Interviewer: The target is a ribonuclease P protein component from unclassified Nitrosomonadales, and the binder is an 87-residue minibinder.

Target sequence: MLREDGFDHVVHAENIADKYFKIFFVRNGRKNARLGIIAGKRTLPGAVQRNRVKRAIREAFRQHRIKAQQIDLVVMVRCADSTAAKSEELKTLFSRVEDRCANL

Starting design: MEEIIEERMEDIQFIVEEVRENPGEEVDVTRVAIGKMIARTALPYLIEEYEENPDDEEAVRRIRRSLRRLFRLIKELKELEEELEEQ

Folding the sequences together gives this model.
Amino acid sequence: MLREDGFDHVVHAENIADKYFKIFFVRNGRKNARLGIIAGKRTLPGAVQRNRVKRAIREAFRQHRIKAQQIDLVVMVRCADSTAAKSEELKTLFSRVEDRCANL
Amino acid sequence: MEEIIEERMEDIQFIVEEVRENPGEEVDVTRVAIGKMIARTALPYLIEEYEENPDDEEAVRRIRRSLRRLFRLIKELKELEEELEEQ
Repeated sequence: MLREDGFDHVVHAENIADKYFKIFFVRNGRKNARLGIIAGKRTLPGAVQRNRVKRAIREAFRQHRIKAQQIDLVVMVRCADSTAAKSEELKTLFSRVEDRCANL
Repeated sequence: MEEIIEERMEDIQFIVEEVRENPGEEVDVTRVAIGKMIARTALPYLIEEYEENPDDEEAVRRIRRSLRRLFRLIKELKELEEELEEQ
């Protein structure tokens, strides 16, 4: 009934976060994942810094198994200290999203 | 409860700003879809808060303000969605 089969539609867009990134995700009806990025000027005033972070996020997504999942993802940059630990933090967050989607 | 609702609306605001500041990116459809899902998460919390405190005039005023902001954000998301479909 709507309790089990409607769980994804009742469970709102979930997120998983650390101090650098917040990832929103929701199941899609597609074959593959889709990635959106939010690296706003209010968080990262420098354009070079924003472009570097966006590239790192895209590369981590491209290399992760999550890109083959049926998930829409939006990665939001949370803080200006964006140069430390980005690739490992992103891998960890993507794996956590995978685990949460398996339980959806 | 108030902090969660404000956080969700701020998240939607960031999405709207990103799509408007970077128009025409291939991922705009994904951003808008996520924004709409976040909006859906905020509404049940507002309904629950009202049902728990229907006679609390201050709480009701807060809920009304939050609903107005949420509907404005939903309207912005729908406008962005329509613009994406016309392209």

How does it sit?

Designer: Two helices lie across the target's strands and neighbouring loops. Helix 1 forms salt bridges with target K22, R42 and K54, while helix 2 rests on strand residues including F24 and V74. All structures and outcomes here are computed, with each change judged from a predicted interface rather than measured.

Interviewer: Take A33N. Binder A33, in helix 2, only grazes target D72. What happens?

Designer: The mutant ranks lower than the start, with no reliable pose. So faint a contact leaves the cause unclear.

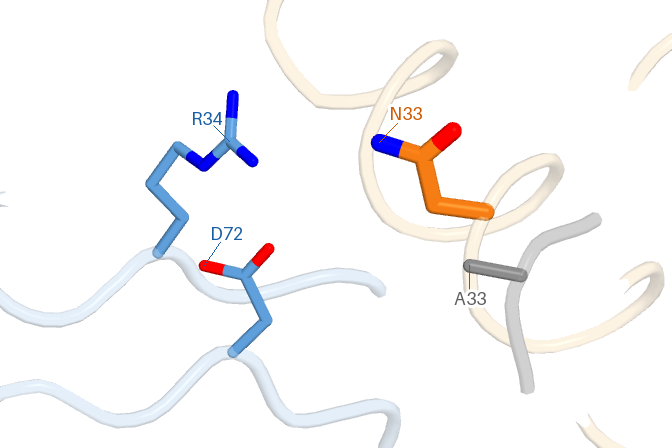
A33N near target R34 and D72, with the old side chain gray, the new one orange and target residues blue. These views use one predicted model apiece and draw its polar contacts as dashes; the text goes by what most predictions agree on, which may be fewer bonds.

Interviewer: And R31Q? That helix 2 arginine hydrogen-bonds to the backbone of target I37.

Designer: A large predicted loss, and the placement becomes uncertain. Glutamine is shorter and uncharged, so it may not reproduce that bond.

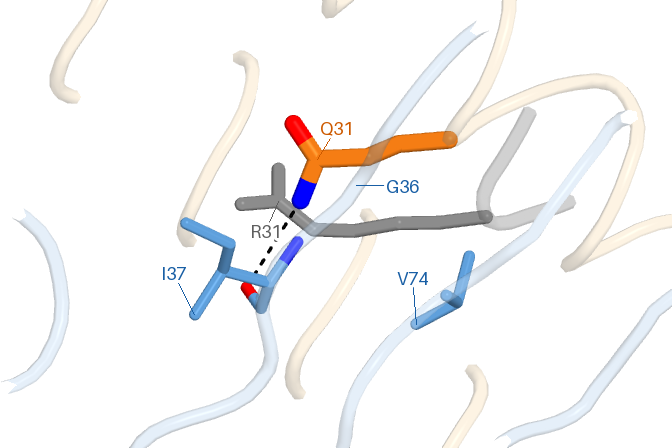
R31Q with target G36, I37 and V74.

Interviewer: What about I34V with K36F, both in helix 2? Binder I34 lies against target F24, F25, D72 and V74; binder K36 has no lasting contact.

Designer: The pair ranks far lower and finds no dependable pose. Trimming a well-packed side chain could hurt, but this mutant cannot separate the two changes.

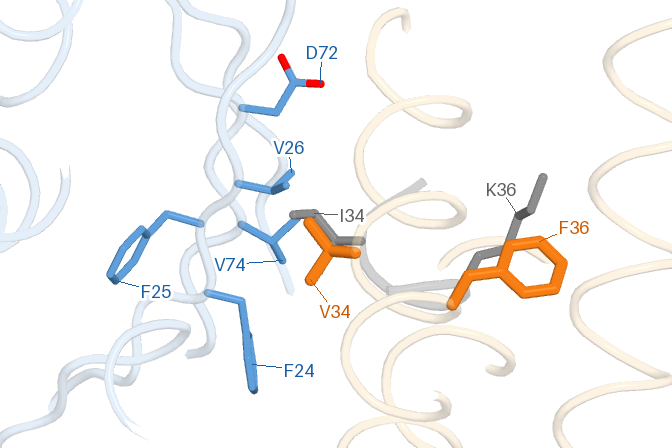
I34V and K36F with target F24, F25, V26, D72 and V74.

Interviewer: In helix 1, E7I replaces a glutamate that forms a salt bridge with target K22.

Designer: The predicted loss is large, with no clear docking. Isoleucine cannot pair with lysine's charge, which probably matters.

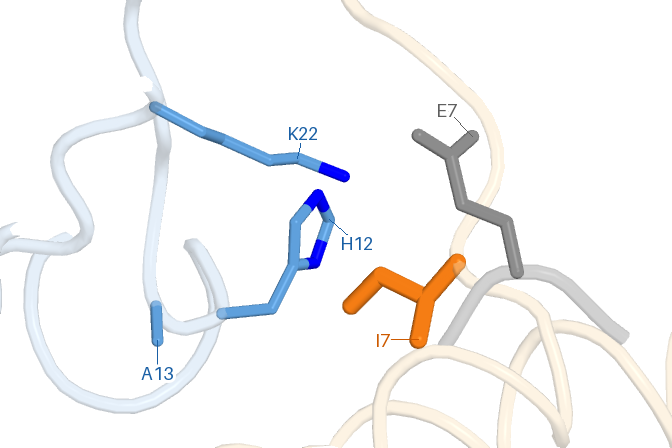
E7I, overlaid on the earlier pose, with target H12, A13 and K22.

Interviewer: N22D alters a binder loop residue that just brushes target K54. How does it fare?

Designer: Far lower, and its position is unresolved. An acid near lysine sounds attractive, so the contacts don't explain this.

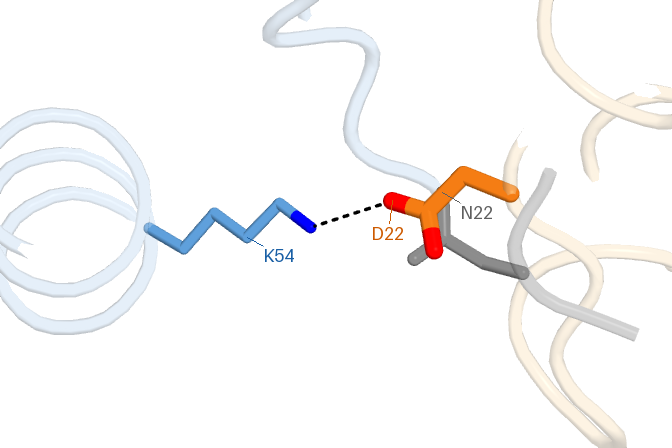
N22D beside target K54.

Interviewer: Now I15Y with R31V. Binder I15, in helix 1, leans on target I38, and binder R31 bonds to the backbone of target I37.

Designer: Together they bring a large predicted loss and no trustworthy pose. Valine cannot make that side-chain hydrogen bond, and tyrosine may crowd its neighbours; either could be responsible.

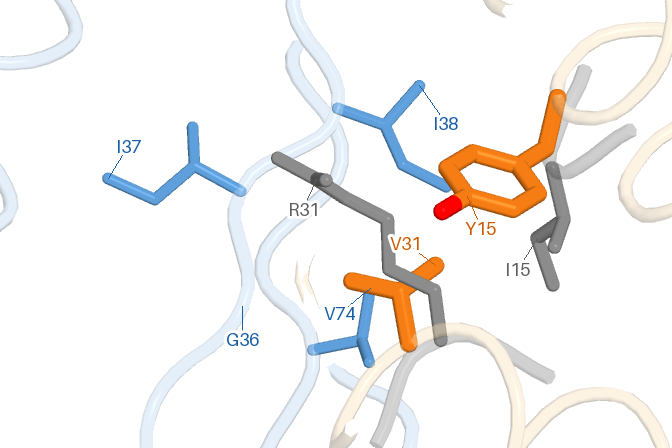
R31V and I15Y with target G36, I37, I38 and V74.

Interviewer: What of R40Y, where the helix 2 arginine has no consistent target partner?

Designer: It ranks far lower, without a settled pose. The contacts offer no reason.

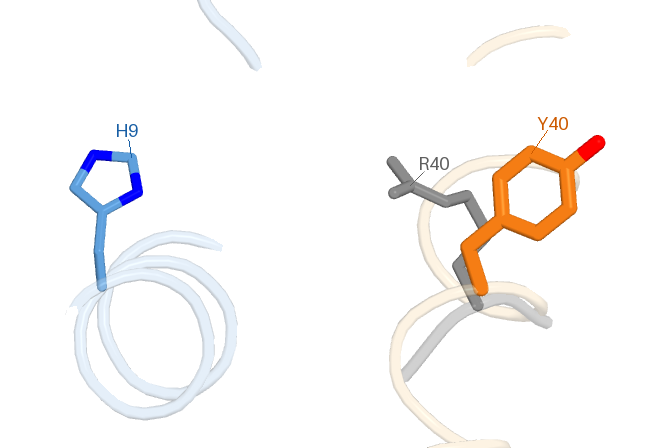
R40Y near target H9.

Interviewer: Then E18F, in helix 1. The glutamate touches target I38 and pairs with target K54.

Designer: Another large predicted loss, with the docking in doubt. Phenylalanine keeps a nonpolar surface but gives up the charge, which likely counts here. The starting design is still the running best.

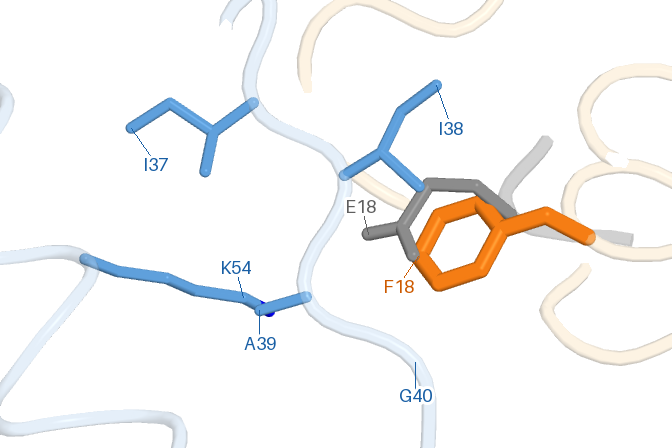
E18F with target I37, I38, A39, G40 and K54.

Interviewer: Suppose T30V accompanies A33N. Binder T30, in helix 2, hydrogen-bonds to target R34 and lies against it and D72; binder A33 grazes target D72.

Designer: That is a predicted gain, and both changes enter the running best. Binder V30 keeps the packing without the hydrogen bond, N33 has no regular contact, and I34 now also reaches target L73. Since A33N alone ranks lower, valine appears to make the difference in this pairing, perhaps by seating the helix better with a nonpolar side chain of threonine's shape.

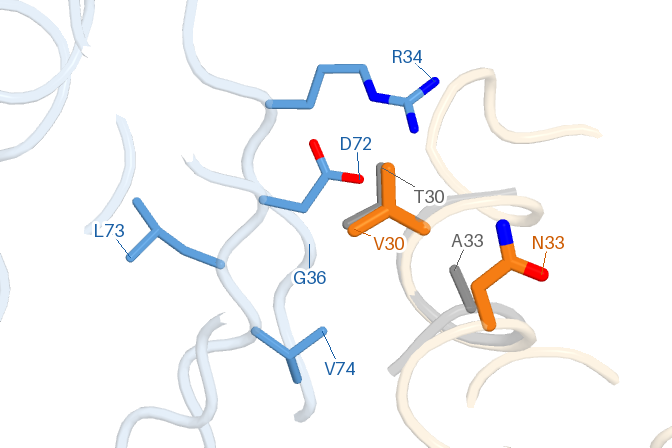
T30V and A33N with target R34, G36, D72, L73 and V74.

Interviewer: On that background, what does I34V do alone? The isoleucine now meets target F24, L73 and V74.

Designer: It ranks far lower. Valine keeps target F24 and V74 but loses L73, so isoleucine's extra carbon seems to fill useful space. New contacts, from binder T41 to target V10 and binder Y45 to the backbone of target F7, don't compensate.

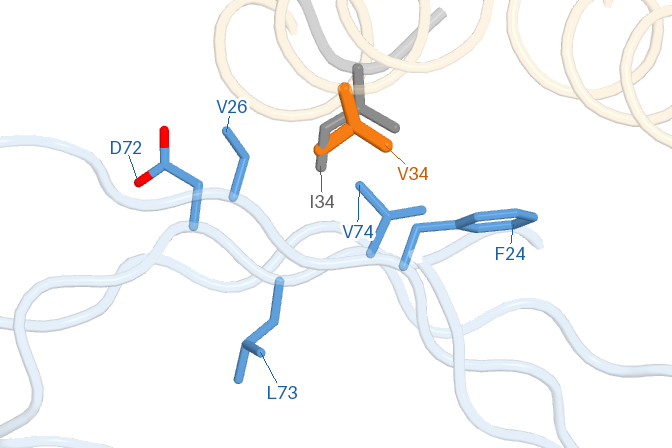
I34V with target F24, V26, D72, L73 and V74.

Interviewer: Consider E17W with E48F. Binder E17, in helix 1, pairs with target R42; binder E48, in helix 2, skims target R3.

Designer: The predicted loss is large, and no convincing pose emerges. The missing salt bridge is one suspect, but two acids become bulky aromatics at once.

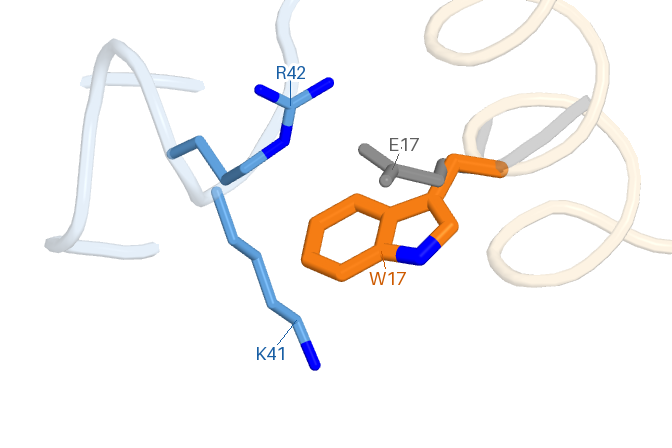
E17W, overlaid on the earlier pose, with target K41 and R42.

Interviewer: How about E7Y, putting tyrosine in place of the glutamate paired with target K22?

Designer: It falls far below the running best, with no firm placement. As with isoleucine, the missing negative charge is the likely cause.

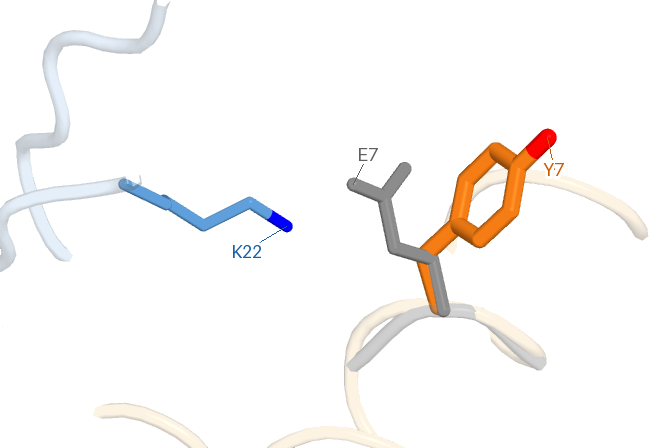
E7Y, overlaid on the earlier pose, with target K22.

Interviewer: And E7R with E17Q? Those glutamates pair with target K22 and R42, respectively.

Designer: A large predicted loss. Neither new residue holds a contact. Binder E10 and F14 also lose target R42, and binder D11 loses target M76, although binder F14 gains target I38 and binder E25 pairs with target K54. The charge network seems disrupted, but the blame cannot be divided.

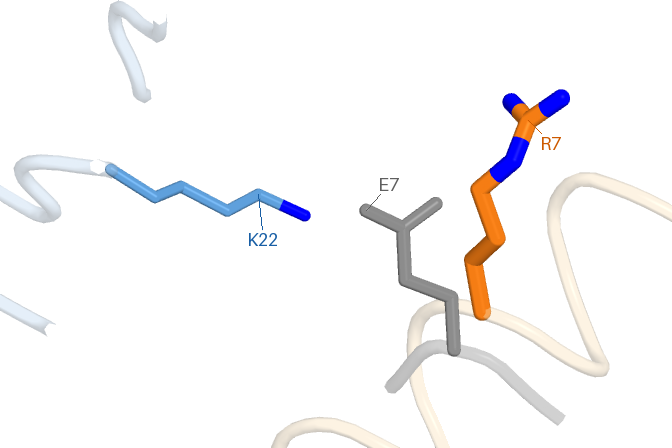
E7R beside target K22.

Interviewer: E21T changes a helix 1 glutamate that only lightly touches target K41.

Designer: This mutant ranks far lower. Threonine makes no stable contact, and binder I34 trades target L73 for F25 and V26. Threonine suits helices less well and might shift the binder, though the contacts hardly explain so large a drop.

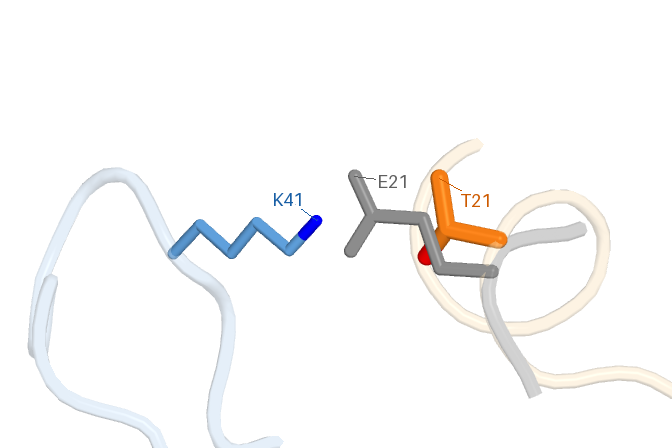
E21T beside target K41.

Interviewer: What about I38M in helix 2, where the binder's isoleucine rests on target F24?

Designer: A predicted loss. Methionine still meets target F24, binder R8 pairs with target E14, and binder I34 gains target D72, but binder D11 loses target M76. The more rigid, branched isoleucine may fit better.

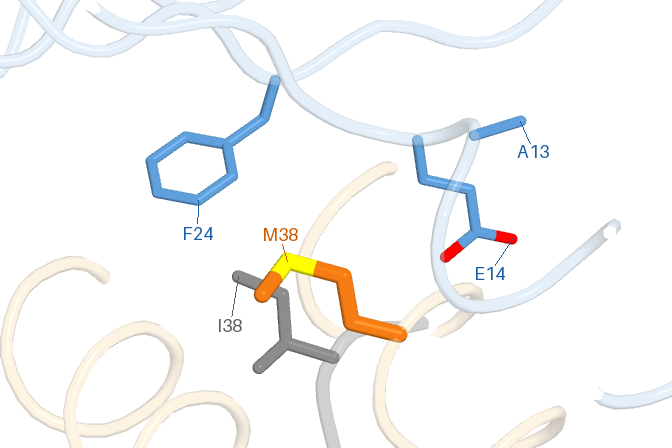
I38M with target A13, E14 and F24.

Interviewer: Take V30Q with E48R. Binder V30 sits against target R34 and D72, and binder E48 skims target R3.

Designer: They rank far lower, with no credible pose. Glutamine may be too long and polar for valine's spot, or the new arginine may repel target R3; neither is isolated.

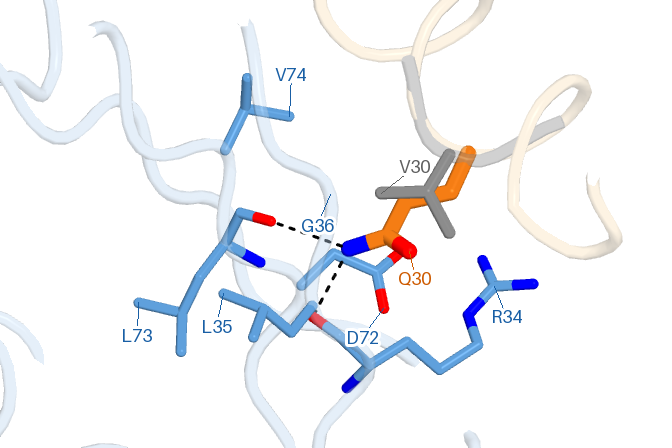
V30Q with target R34, L35, G36, D72, L73 and V74.

Interviewer: And E7G with E21L? Binder E7 pairs with target K22, while binder E21 brushes target K41.

Designer: The predicted loss is large and the docking unsettled. Two acids disappear near lysines, and glycine can loosen a helix, so either change could contribute.

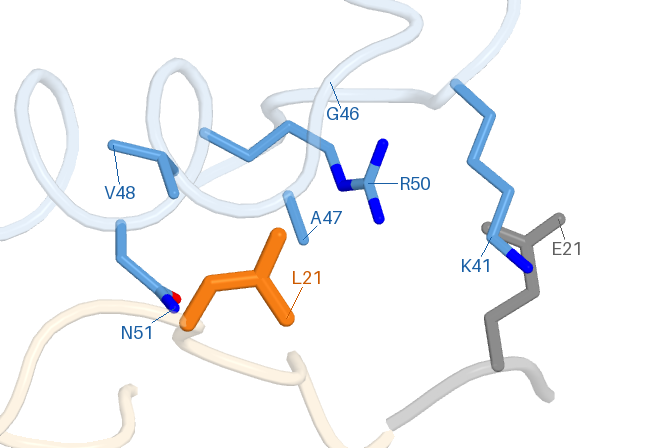
E21L, overlaid on the earlier pose, with target K41, G46, A47, V48, R50 and N51.

Interviewer: P44S replaces a helix 2 proline that has no persistent target contact. What follows?

Designer: It ranks higher and joins T30V and A33N in the running best. Serine has no persistent contact either, but binder R8 now meets target F24, binder I34 meets target D72, and binder R40 meets target V10. Proline interrupts a helix's backbone hydrogen bonding, so removing it may let the helix settle against the target.

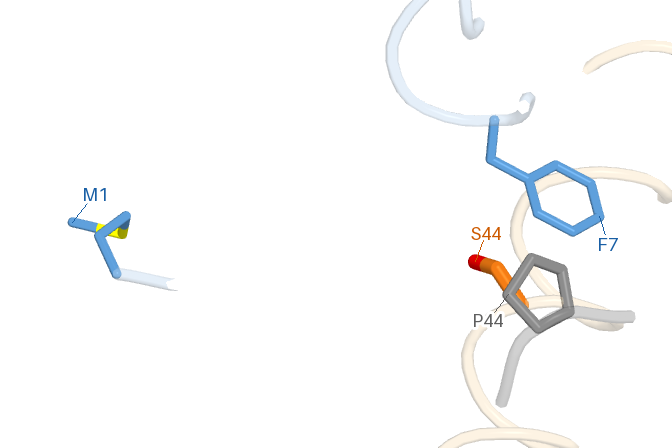
P44S near target M1 and F7.

Interviewer: What about E18R? That glutamate now touches target I38, hydrogen-bonds to the backbone of target A39 and pairs with target K54.

Designer: A predicted loss. Arginine keeps only the contact with target I38. Binder I15 gains target M76, but binder E21, R31 and R40 lose target K41, I38 and V10, respectively. As with phenylalanine, losing the acid beside target K54 probably hurts.

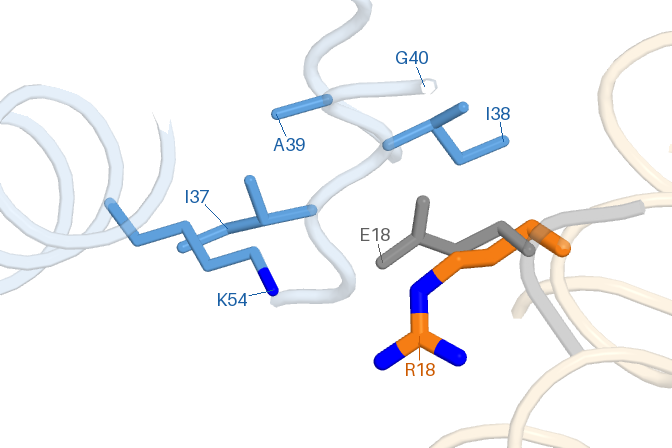
E18R with target I37, I38, A39, G40 and K54.

Interviewer: Which design comes out best overall?

Designer: The one carrying T30V, A33N and P44S. It ranks far higher than the start and has a confident predicted interface, though whether it really binds is unknown.

Final design: MEEIIEERMEDIQFIVEEVRENPGEEVDVVRVNIGKMIARTALSYLIEEYEENPDDEEAVRRIRRSLRRLFRLIKELKELEEELEEQ

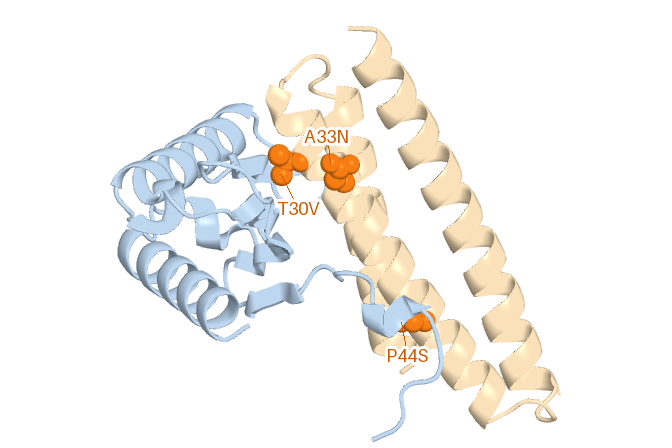
The final complex, with the target pale blue, the binder pale orange and side chains differing from the start as orange spheres.

Interviewer: So what does this target want from a binder?

Designer: The predictions favor an acidic face on helix 1: binder E7 and D11 toward target K22, E10 and E17 toward target R42, E18 toward target K54, and E21 beside target K41. Single changes support keeping E7, E18 and E21. Among the acids, binder F14 and I15 supply nonpolar packing against target M76 and I38.

On helix 2, they favor close-fitting nonpolar side chains: binder V30 against target R34 and D72, I34 against target F24, L73 and V74, and I38 against target F24. Binder V27 and M37 extend that surface, though neither is varied. They also favor arginine at binder position 31, reaching the backbone of target I37, and serine over proline at 44.

The predictions argue against removing or reversing those acidic charges, shortening binder I34, or swapping binder I38 for methionine. They also caution against treating lightly engaged positions as free, since both N22D and R40Y rank far lower.